The target is a DUF2541 family protein from Alphaproteobacteria: MHLKRAAVLVGALGLAALAAQPSFARDRGPDHWEQLGCQKVGFLVDRDVIRVGRRDGKFSAIRLEVSGNTVFMNDLRVVYGNGAPDDIAVRSEIRDGGQTRALDLKGRGERVIDRIEMTYRAKPNFKGSAKVCVMGLT

The starting nanobody, numbered sequentially along its chain: QVQLQESGGGLVQAGGSLRLSCAASGSTFSIKEMGWYRQAPGKEREFVAAITRDGSTLYADSVKGRFTISRDNAKNTVYLQMNSLKPEDTAVYYCAVVDRYDDGKDYWGQGTQVTVSS

Modelled complex:
């Protein structure tokens, strides 16, 4: 709504700035994913917590990104800033280098996340432990 | 940082037993899991057994019923009791540690040779 932001982003348009500034669109893509935290995953079922807190802002969705080895998810729970829980259904197997789709948070608009609770294990193979990173969509 | 020191390897006849030890030192507070892998010449490294700080265990199918992992939390030491050894168990055995917060690789020992003769 405010001219300050719209004018800055579109003002070069001066109805013609489109021709002059080929790279200005690269400052922000349609999706902006922020890393909320990562955890190492061993071979036995384990419970980990990623603390997020109010300082990291608000999010409309999360995504899990897996590296190092395949992960088997048992449980994924988001606890919002108001203390409300959200148990999110996710595929049980996420392969090495894979990721989930965007997992929408409950409610309309963006939410403050207090923490993310995960119960999981890595595949017991030669690759060793896995890493799970949680990304938030702003 | 974690440093790992394995011991207890050697030569044993088929049907015999060995007990491996691995002591962890350094920044051990965040260790969530300790375990053993093995690598025979010309093969990829394979998982053998793991144990969590609270004592939960996992074994590869090839060693179930013959190998027992245990740990002494006060000494940050994990043990692998290997019974009914077979020539197929011949390998270098590596201790490994999963650190909860380290973004780097897992910690590995230098390995100890186990040779099972017929």
């Amino acid at each position: 709504m405010h001219l300050k932001r719209a004018a800055v982003l579109v003002g070069a348009l001066g109805l013609a700035a489109l021709a002059a500034q080929p790279s200005f669109a690269r400052d922000r893509g349609p999706d902006h994913w922020e890393q909320l935290g990562c955890q190492k995953v061993g071979f036995l079922v384990d419970r980990d917590v990623i603390r997020v807190g109010r300082r990291d802002g608000k999010f409309s969705a999360i995504r899990l990104e897996v590296s190092g080895n395949t992960v088997f998810m048992n449980d994924l729970r988001v606890v919002y800033g108001n203390g409300a829980p959200d148990d999110i259904a996710v595929r049980s197997e996420i392969r090495d280098g894979g990721q989930t789709r965007a997992l929408d948070l409950k409610g309309r608009g963006e939410r403050v996340i207090d923490r993310i609770e995960m119960t999981y294990r890595a595949k017991p193979n030669f690759k060793g432990s896995a890493k799970v990173c949680v990304m938030g969509l702003t | 940082q974690v440093q790992l020191q394995e011991s207890g390897g050697g030569l044993v006849q088929a049907g015999g037993s060995l007990r491996l030890s691995c002591a962890a030192s350094g920044s051990t507070f965040s260790i969530k899991e300790m375990g053993w892998y093995r690598q025979a010449p010309g093969k990829e490294r394979e998982f053998v057994a793991a144990i969590t700080r609270d004592g939960s265990t996992l074994y590869a199918d090839s060693v179930k019923g013959r190998f027992t992992i245990s740990r002494d939390n006060a000494k940050n030491t994990v043990y692998l009791q290997m019974n009914s050894l077979k020539p197929e168990d011949t390998a270098v055995y590596y201790c490994a540690v999963v650190d909860r917060y380290d973004d780097g690789k897992d910690y590995w020992g230098q390995g100890t040779q186990v040779t099972v003769s017929s």

All structures and binding outcomes here are computed predictions, with no assay behind them.

The first mutant combines p.Lys32Gly, p.Glu33Asp, p.Thr57Val and p.Gly104Pro. In the binder's CDR1, Lys32 forms salt bridges with target Asp46 and Asp48, and Glu33 hydrogen-bonds to the backbone of target Phe43 and Leu44. So edited, the binder is predicted to bind far less readily. No reliable complex emerges, perhaps because glycine removes the charge and aspartate falls short of the backbone. The starting design remains the parent, on which new edits are made.

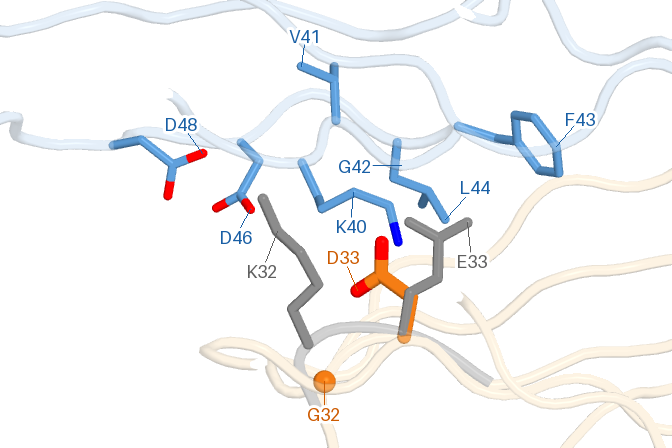
Edits p.Glu33Asp and p.Lys32Gly overlaid on the parent's pose near target Phe43, Leu44, Asp46 and Asp48, with old side chains gray, new ones orange and target residues blue. In every panel, a dashed line is a polar contact in that particular model; the text counts only contacts that most of the models share.

Next come p.Ala50Ile, p.Thr57Phe, p.Leu58Asp and p.Asp106Gln. Binder Leu58 rests against target Phe43, Leu44 and Pro124, while Asp106 pairs with target Lys40 and hydrogen-bonds to Ser129. In silico, these edits should lower affinity sharply. The binding geometry is unresolved, but adding charge to a hydrophobic patch and removing a salt bridge are both plausible costs.

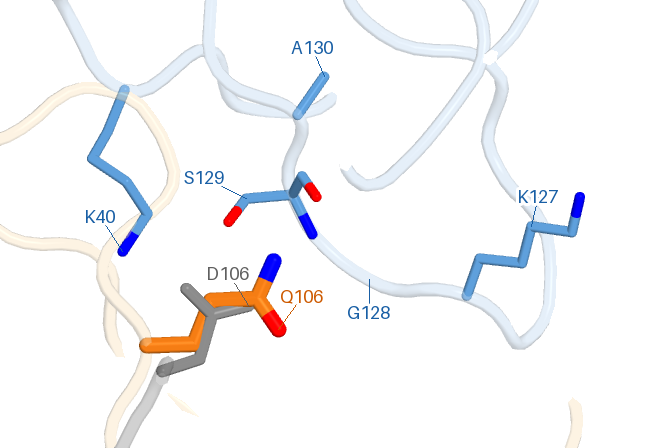
Edit p.Asp106Gln overlaid on the parent's pose, near target Lys40 and Ser129.

Another mutant carries p.Glu33Asp, p.Asp99Val, p.Arg100Tyr and p.Asp106Met. Besides Glu33 and Asp106, it replaces binder Arg100, a charge partner of target Asp46 and Asp48, and binder Asp99, which grazes target Lys40. The set seems to hurt predicted binding badly. The binder cannot be placed with confidence, and any of the altered polar contacts could be responsible.

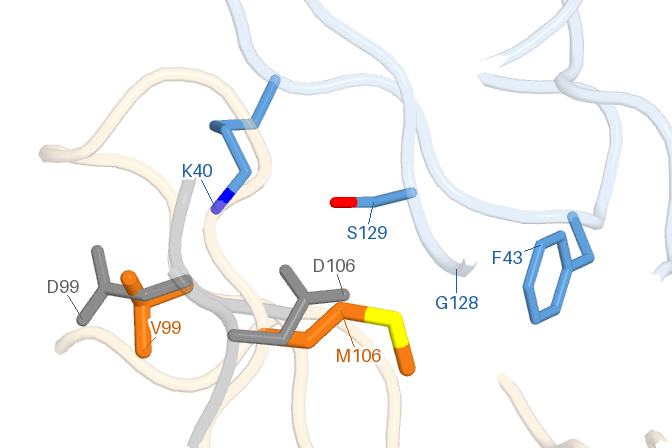
Edits p.Asp106Met and p.Asp99Val overlaid on the parent's pose, near target Lys40 and Ser129.

The lone edit p.Lys32Leu replaces the lysine that pairs with target Asp46 and Asp48 and hydrogen-bonds to the backbone of Lys40. With leucine introduced, computed affinity falls steeply. No dependable pose remains, suggesting that this acidic patch needs a positive partner, for which hydrocarbon is no substitute.

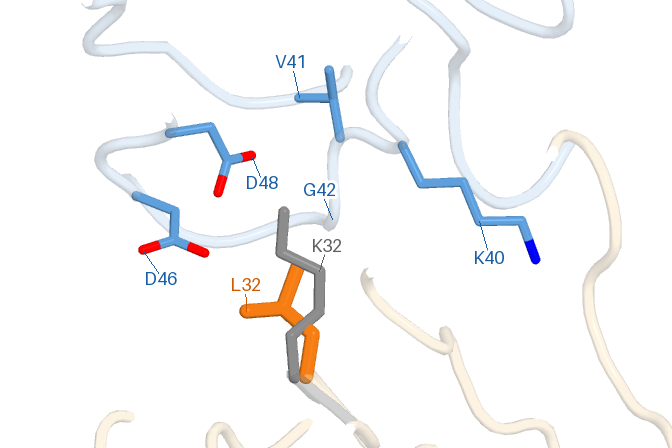
Edit p.Lys32Leu beside target Lys40, Asp46 and Asp48.

The following mutant pairs p.Ser56Arg with p.Val98Ile. Ser56 in CDR2 only brushes target Leu44, and Val98 in CDR3 lies against target Gly42 and Ser129. The binder is now expected to bind much more readily, and this mutant becomes the parent. Arg56 hydrogen-bonds to the backbone of target Val45, while Ile98 meets target Lys40 and Ser129. Longer reach or fuller packing may help, though neither edit is tested alone.

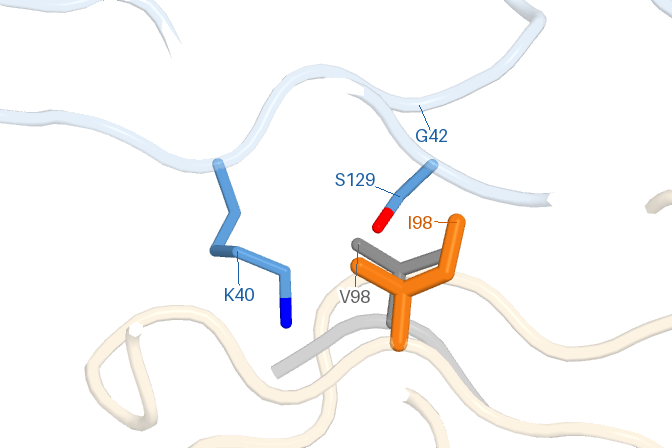
Edit p.Val98Ile among target Lys40, Gly42 and Ser129.

On this parent come p.Glu33Val, p.Arg56Leu, p.Thr57Ile and p.Asp103Phe. Binder Glu33 and Arg56 both bond to the target's backbone, whereas Thr57 and Asp103 hardly reach the target. Modelled affinity drops a long way. There is no trustworthy complex to inspect, but valine and leucine side chains cannot form those hydrogen bonds, a likely cause.

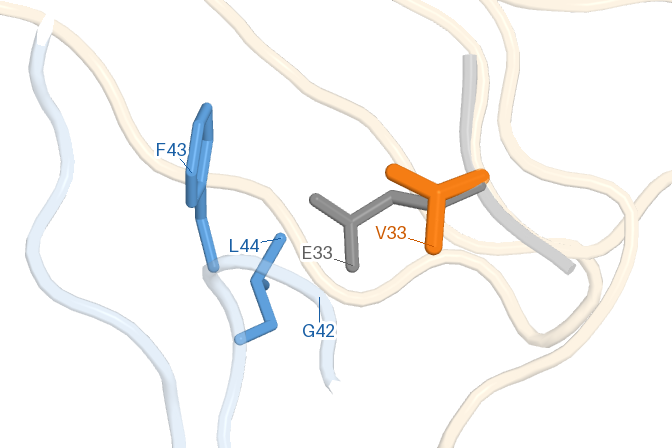
Edit p.Glu33Val overlaid on the parent's pose, near target Gly42, Phe43 and Leu44.

The edit p.Thr52Ser removes a methyl group from a CDR2 residue that leans on target Leu44. It seems to help predicted binding and is carried forward. Ser52 only grazes that leucine, so the contacts do not explain the gain. Possibly the site prefers to keep the hydroxyl with less bulk.

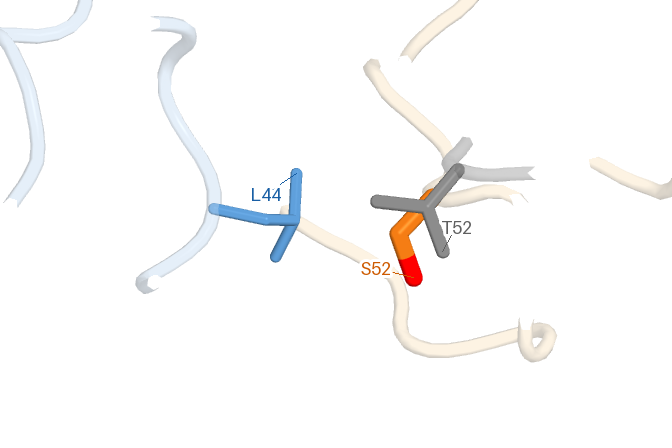
Edit p.Thr52Ser beside target Leu44.

Then p.Ser52Gly joins p.Leu58Phe, removing that serine's side chain and enlarging the leucine seated on target Phe43, Leu44 and Pro124. With both introduced, predicted affinity falls far below the parent's. Phe58 retains only target Pro124, and binder Phe47 loses its contact with target Asn125. A flat ring may fit worse than branched leucine, although glycine's flexibility could contribute.

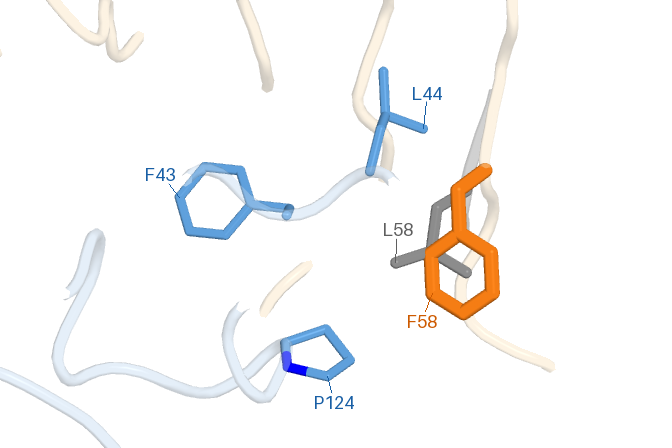
Edit p.Leu58Phe with target Phe43, Leu44 and Pro124.

By itself, p.Leu58Tyr replaces the same leucine on that hydrophobic patch. This binder is predicted to bind much less readily. Tyr58 keeps target Leu44 and Pro124 but misses Phe43. Binder Ile98 gains target Lys40, yet framework Glu44 and Phe47 lose target Phe126 and Asn125, respectively. The larger ring probably disturbs how the neighbouring framework sits.

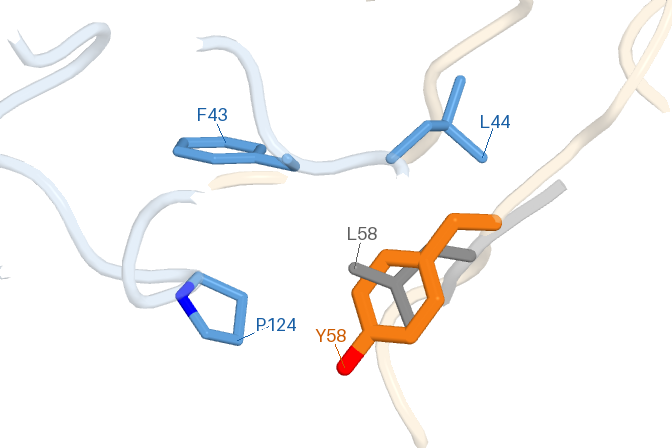
Edit p.Leu58Tyr with target Phe43, Leu44 and Pro124.

The next mutant brings p.Ser52Asp, p.Thr57Val, p.Asp102Glu and p.Asp103Ser. Of these binder residues, only Asp102 makes a clear contact, hydrogen-bonding through its backbone to target Lys40. In silico, the combination should lower affinity. Glu102 reaches target Cys38, Gln39 and Lys131, forming a salt bridge with the last, and binder Ile98 and Asp99 engage target Lys40. However, binder Arg100 loses target Asp48 and binder Glu44 loses target Phe126, which may outweigh the gains.

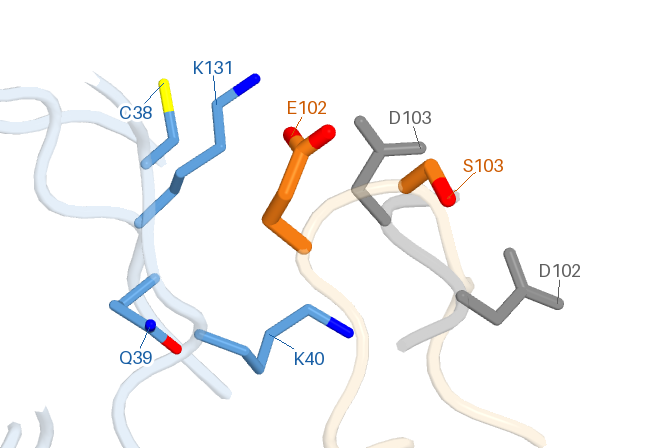
Edits p.Asp102Glu and p.Asp103Ser near target Cys38, Gln39, Lys40 and Lys131, with the parent overlaid on the new pose.

Now consider p.Glu33Arg, p.Ile51Leu, p.Ile98Val and p.Asp99Glu. Binder Glu33 holds the backbone of target Phe43 and Leu44, Ile98 touches target Ser129, and the others are peripheral. These edits seem very harmful to modelled binding. No convincing pose results. Charge reversal at position 33 is a likely factor, since arginine cannot accept hydrogen bonds as glutamate does.

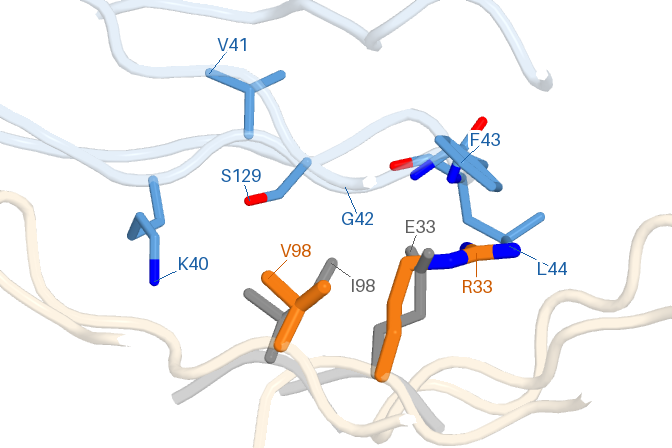
Edits p.Glu33Arg and p.Ile98Val overlaid on the parent's pose, near target Phe43, Leu44 and Ser129.

A further mutant has p.Arg56His, p.Ile98Thr, p.Asp99Glu and p.Asp106Trp, replacing the binder's partners for target Val45, Ser129 and Lys40. With these introduced, expected affinity falls heavily. The complex is too uncertain to read, but histidine lacks arginine's reach, and tryptophan offers the lysine no negative charge, so either might contribute.

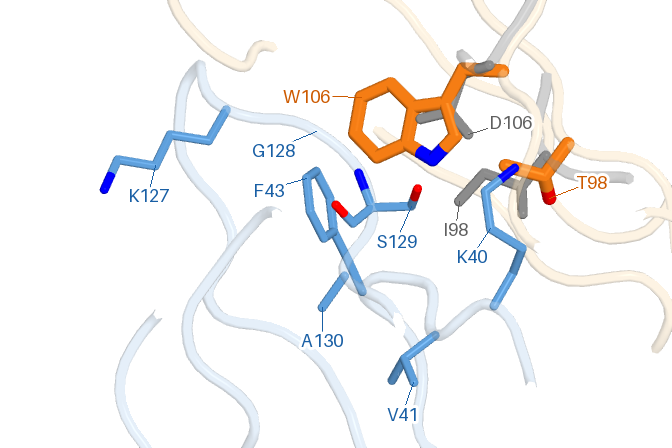
Edits p.Asp106Trp and p.Ile98Thr overlaid on the parent's pose, near target Lys40 and Ser129.

The single edit p.Asp106Thr changes the CDR3 aspartate that links target Lys40 and Ser129. The binder is now computed to bind far less readily, with no well-defined pose. Threonine can still hydrogen-bond but cannot form a salt bridge, which points to the carboxylate as the important feature.

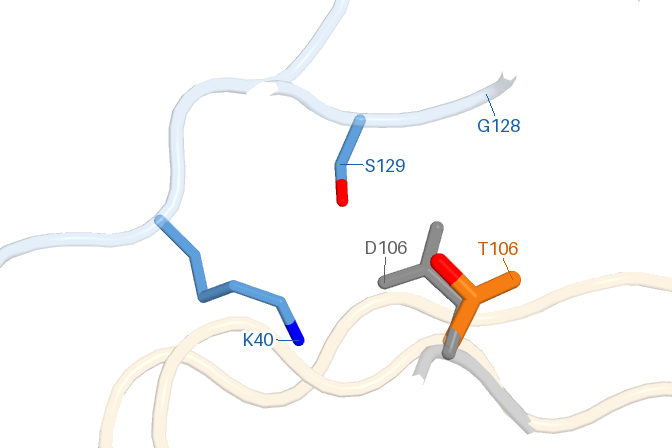
Edit p.Asp106Thr overlaid on the parent's pose, near target Lys40, Gly128 and Ser129.

Within CDR2, p.Ile51Phe, p.Ser52Asn, p.Arg56Lys and p.Leu58Tyr arrive together. Ile51 and Ser52 skim target Leu44, Arg56 bonds to target Val45, and Leu58 covers the hydrophobic patch. In silico, this mutant should lose much of the parent's affinity. Its placement is unreliable. Tyrosine at 58 is costly alone, so little can be inferred about the other edits.

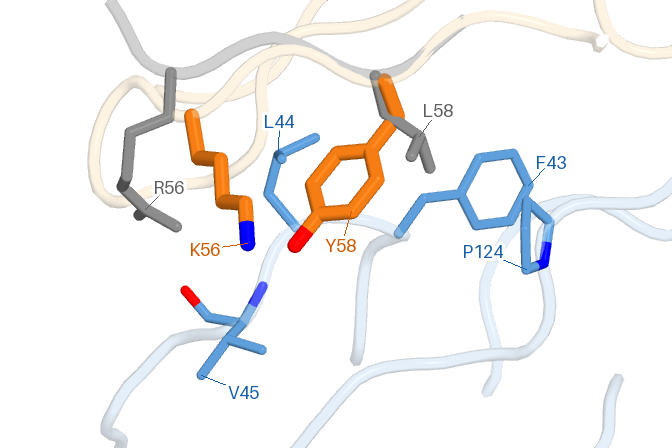
Edits p.Leu58Tyr and p.Arg56Lys overlaid on the parent's pose, near target Phe43, Leu44, Val45 and Pro124.

Another set comprises p.Ile51Val, p.Thr57Ala, p.Asp99Asn and p.Asp102Ile. Binder Ile51 and Thr57 brush target Leu44, Asp99 grazes target Lys40, and Asp102 bonds to that lysine through its own backbone. The set seems to help predicted binding, and this mutant becomes the parent. Asn99 settles against target Val41 and Gly42, while Ile102 has no lasting contact. Binder Tyr37 gains a hydrogen bond to the backbone of target Asn125, and Ile98 shifts from target Ser129 to Phe43. Binder Lys32 and Glu44 release target Lys40 and Phe126, respectively. Shedding negative charge may let CDR3 reseat, but no single edit can be credited.

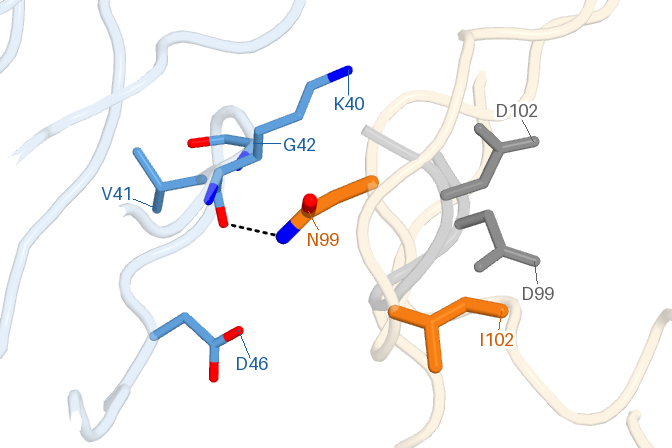
Edits p.Asp99Asn and p.Asp102Ile near target Lys40, Val41 and Gly42, with the earlier binder overlaid on the new pose.

Next, p.Val51Pro accompanies p.Asp106Tyr. Binder Val51 scarcely meets target Leu44, while Asp106 still holds target Lys40 and Ser129. With the pair introduced, modelled affinity falls sharply, and the parent stays. No credible complex appears. Losing the carboxylate is again a likely reason, though proline may also distort the binder's backbone.

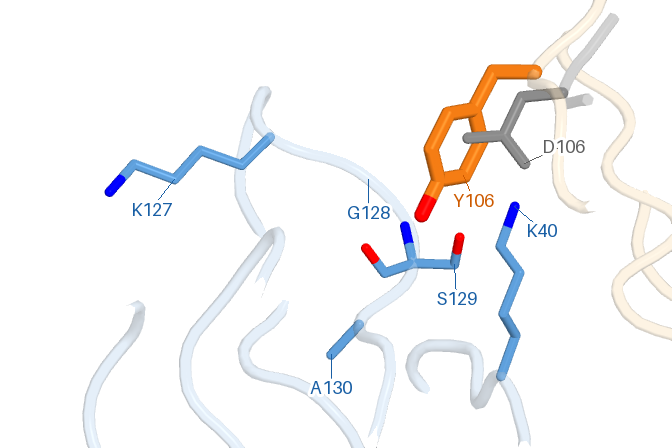
Edit p.Asp106Tyr overlaid on the parent's pose, near target Lys40 and Ser129.

The best design overall carries p.Ile51Val, p.Thr52Ser, p.Ser56Arg, p.Thr57Ala, p.Val98Ile, p.Asp99Asn and p.Asp102Ile. It has a confidently modelled interface and is predicted to bind far better than the start: QVQLQESGGGLVQAGGSLRLSCAASGSTFSIKEMGWYRQAPGKEREFVAAVSRDGRALYADSVKGRFTISRDNAKNTVYLQMNSLKPEDTAVYYCAVINRYIDGKDYWGQGTQVTVSS

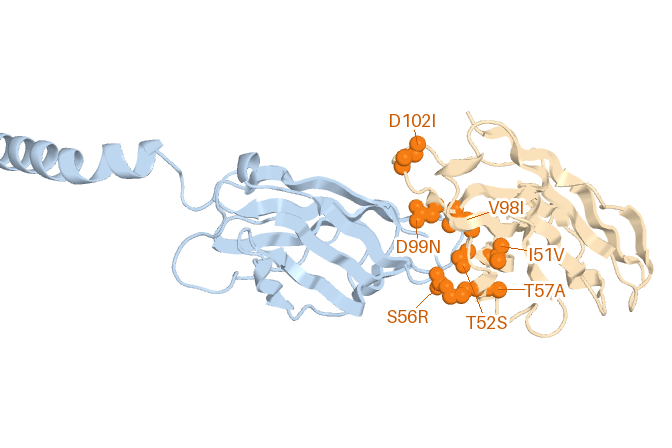
The whole final complex, with the target pale blue, the binder pale orange and side chains that differ from the start as orange spheres.

For this target, the predictions favor matched charges and backbone hydrogen bonds around a closely fitted hydrophobic patch. Single edits support a positive Lys32 facing target Asp46 and Asp48, an acidic Asp106 facing target Lys40 and Ser129, an aliphatic Leu58 on target Phe43, Leu44 and Pro124, and a small Ser52. Combined edits suggest keeping Glu33 and Arg56 long and polar to reach the backbone of target Phe43 through Val45, with hydrophobic Ile98 and neutral Asn99 against target Val41 through Phe43. The unedited framework aromatics Tyr37 and Phe47 cover target Phe43 and Pro124 through Phe126. The predictions argue against neutralizing binder position 32 or 106, placing an aromatic ring at 58 and, less directly, replacing the glutamate at 33.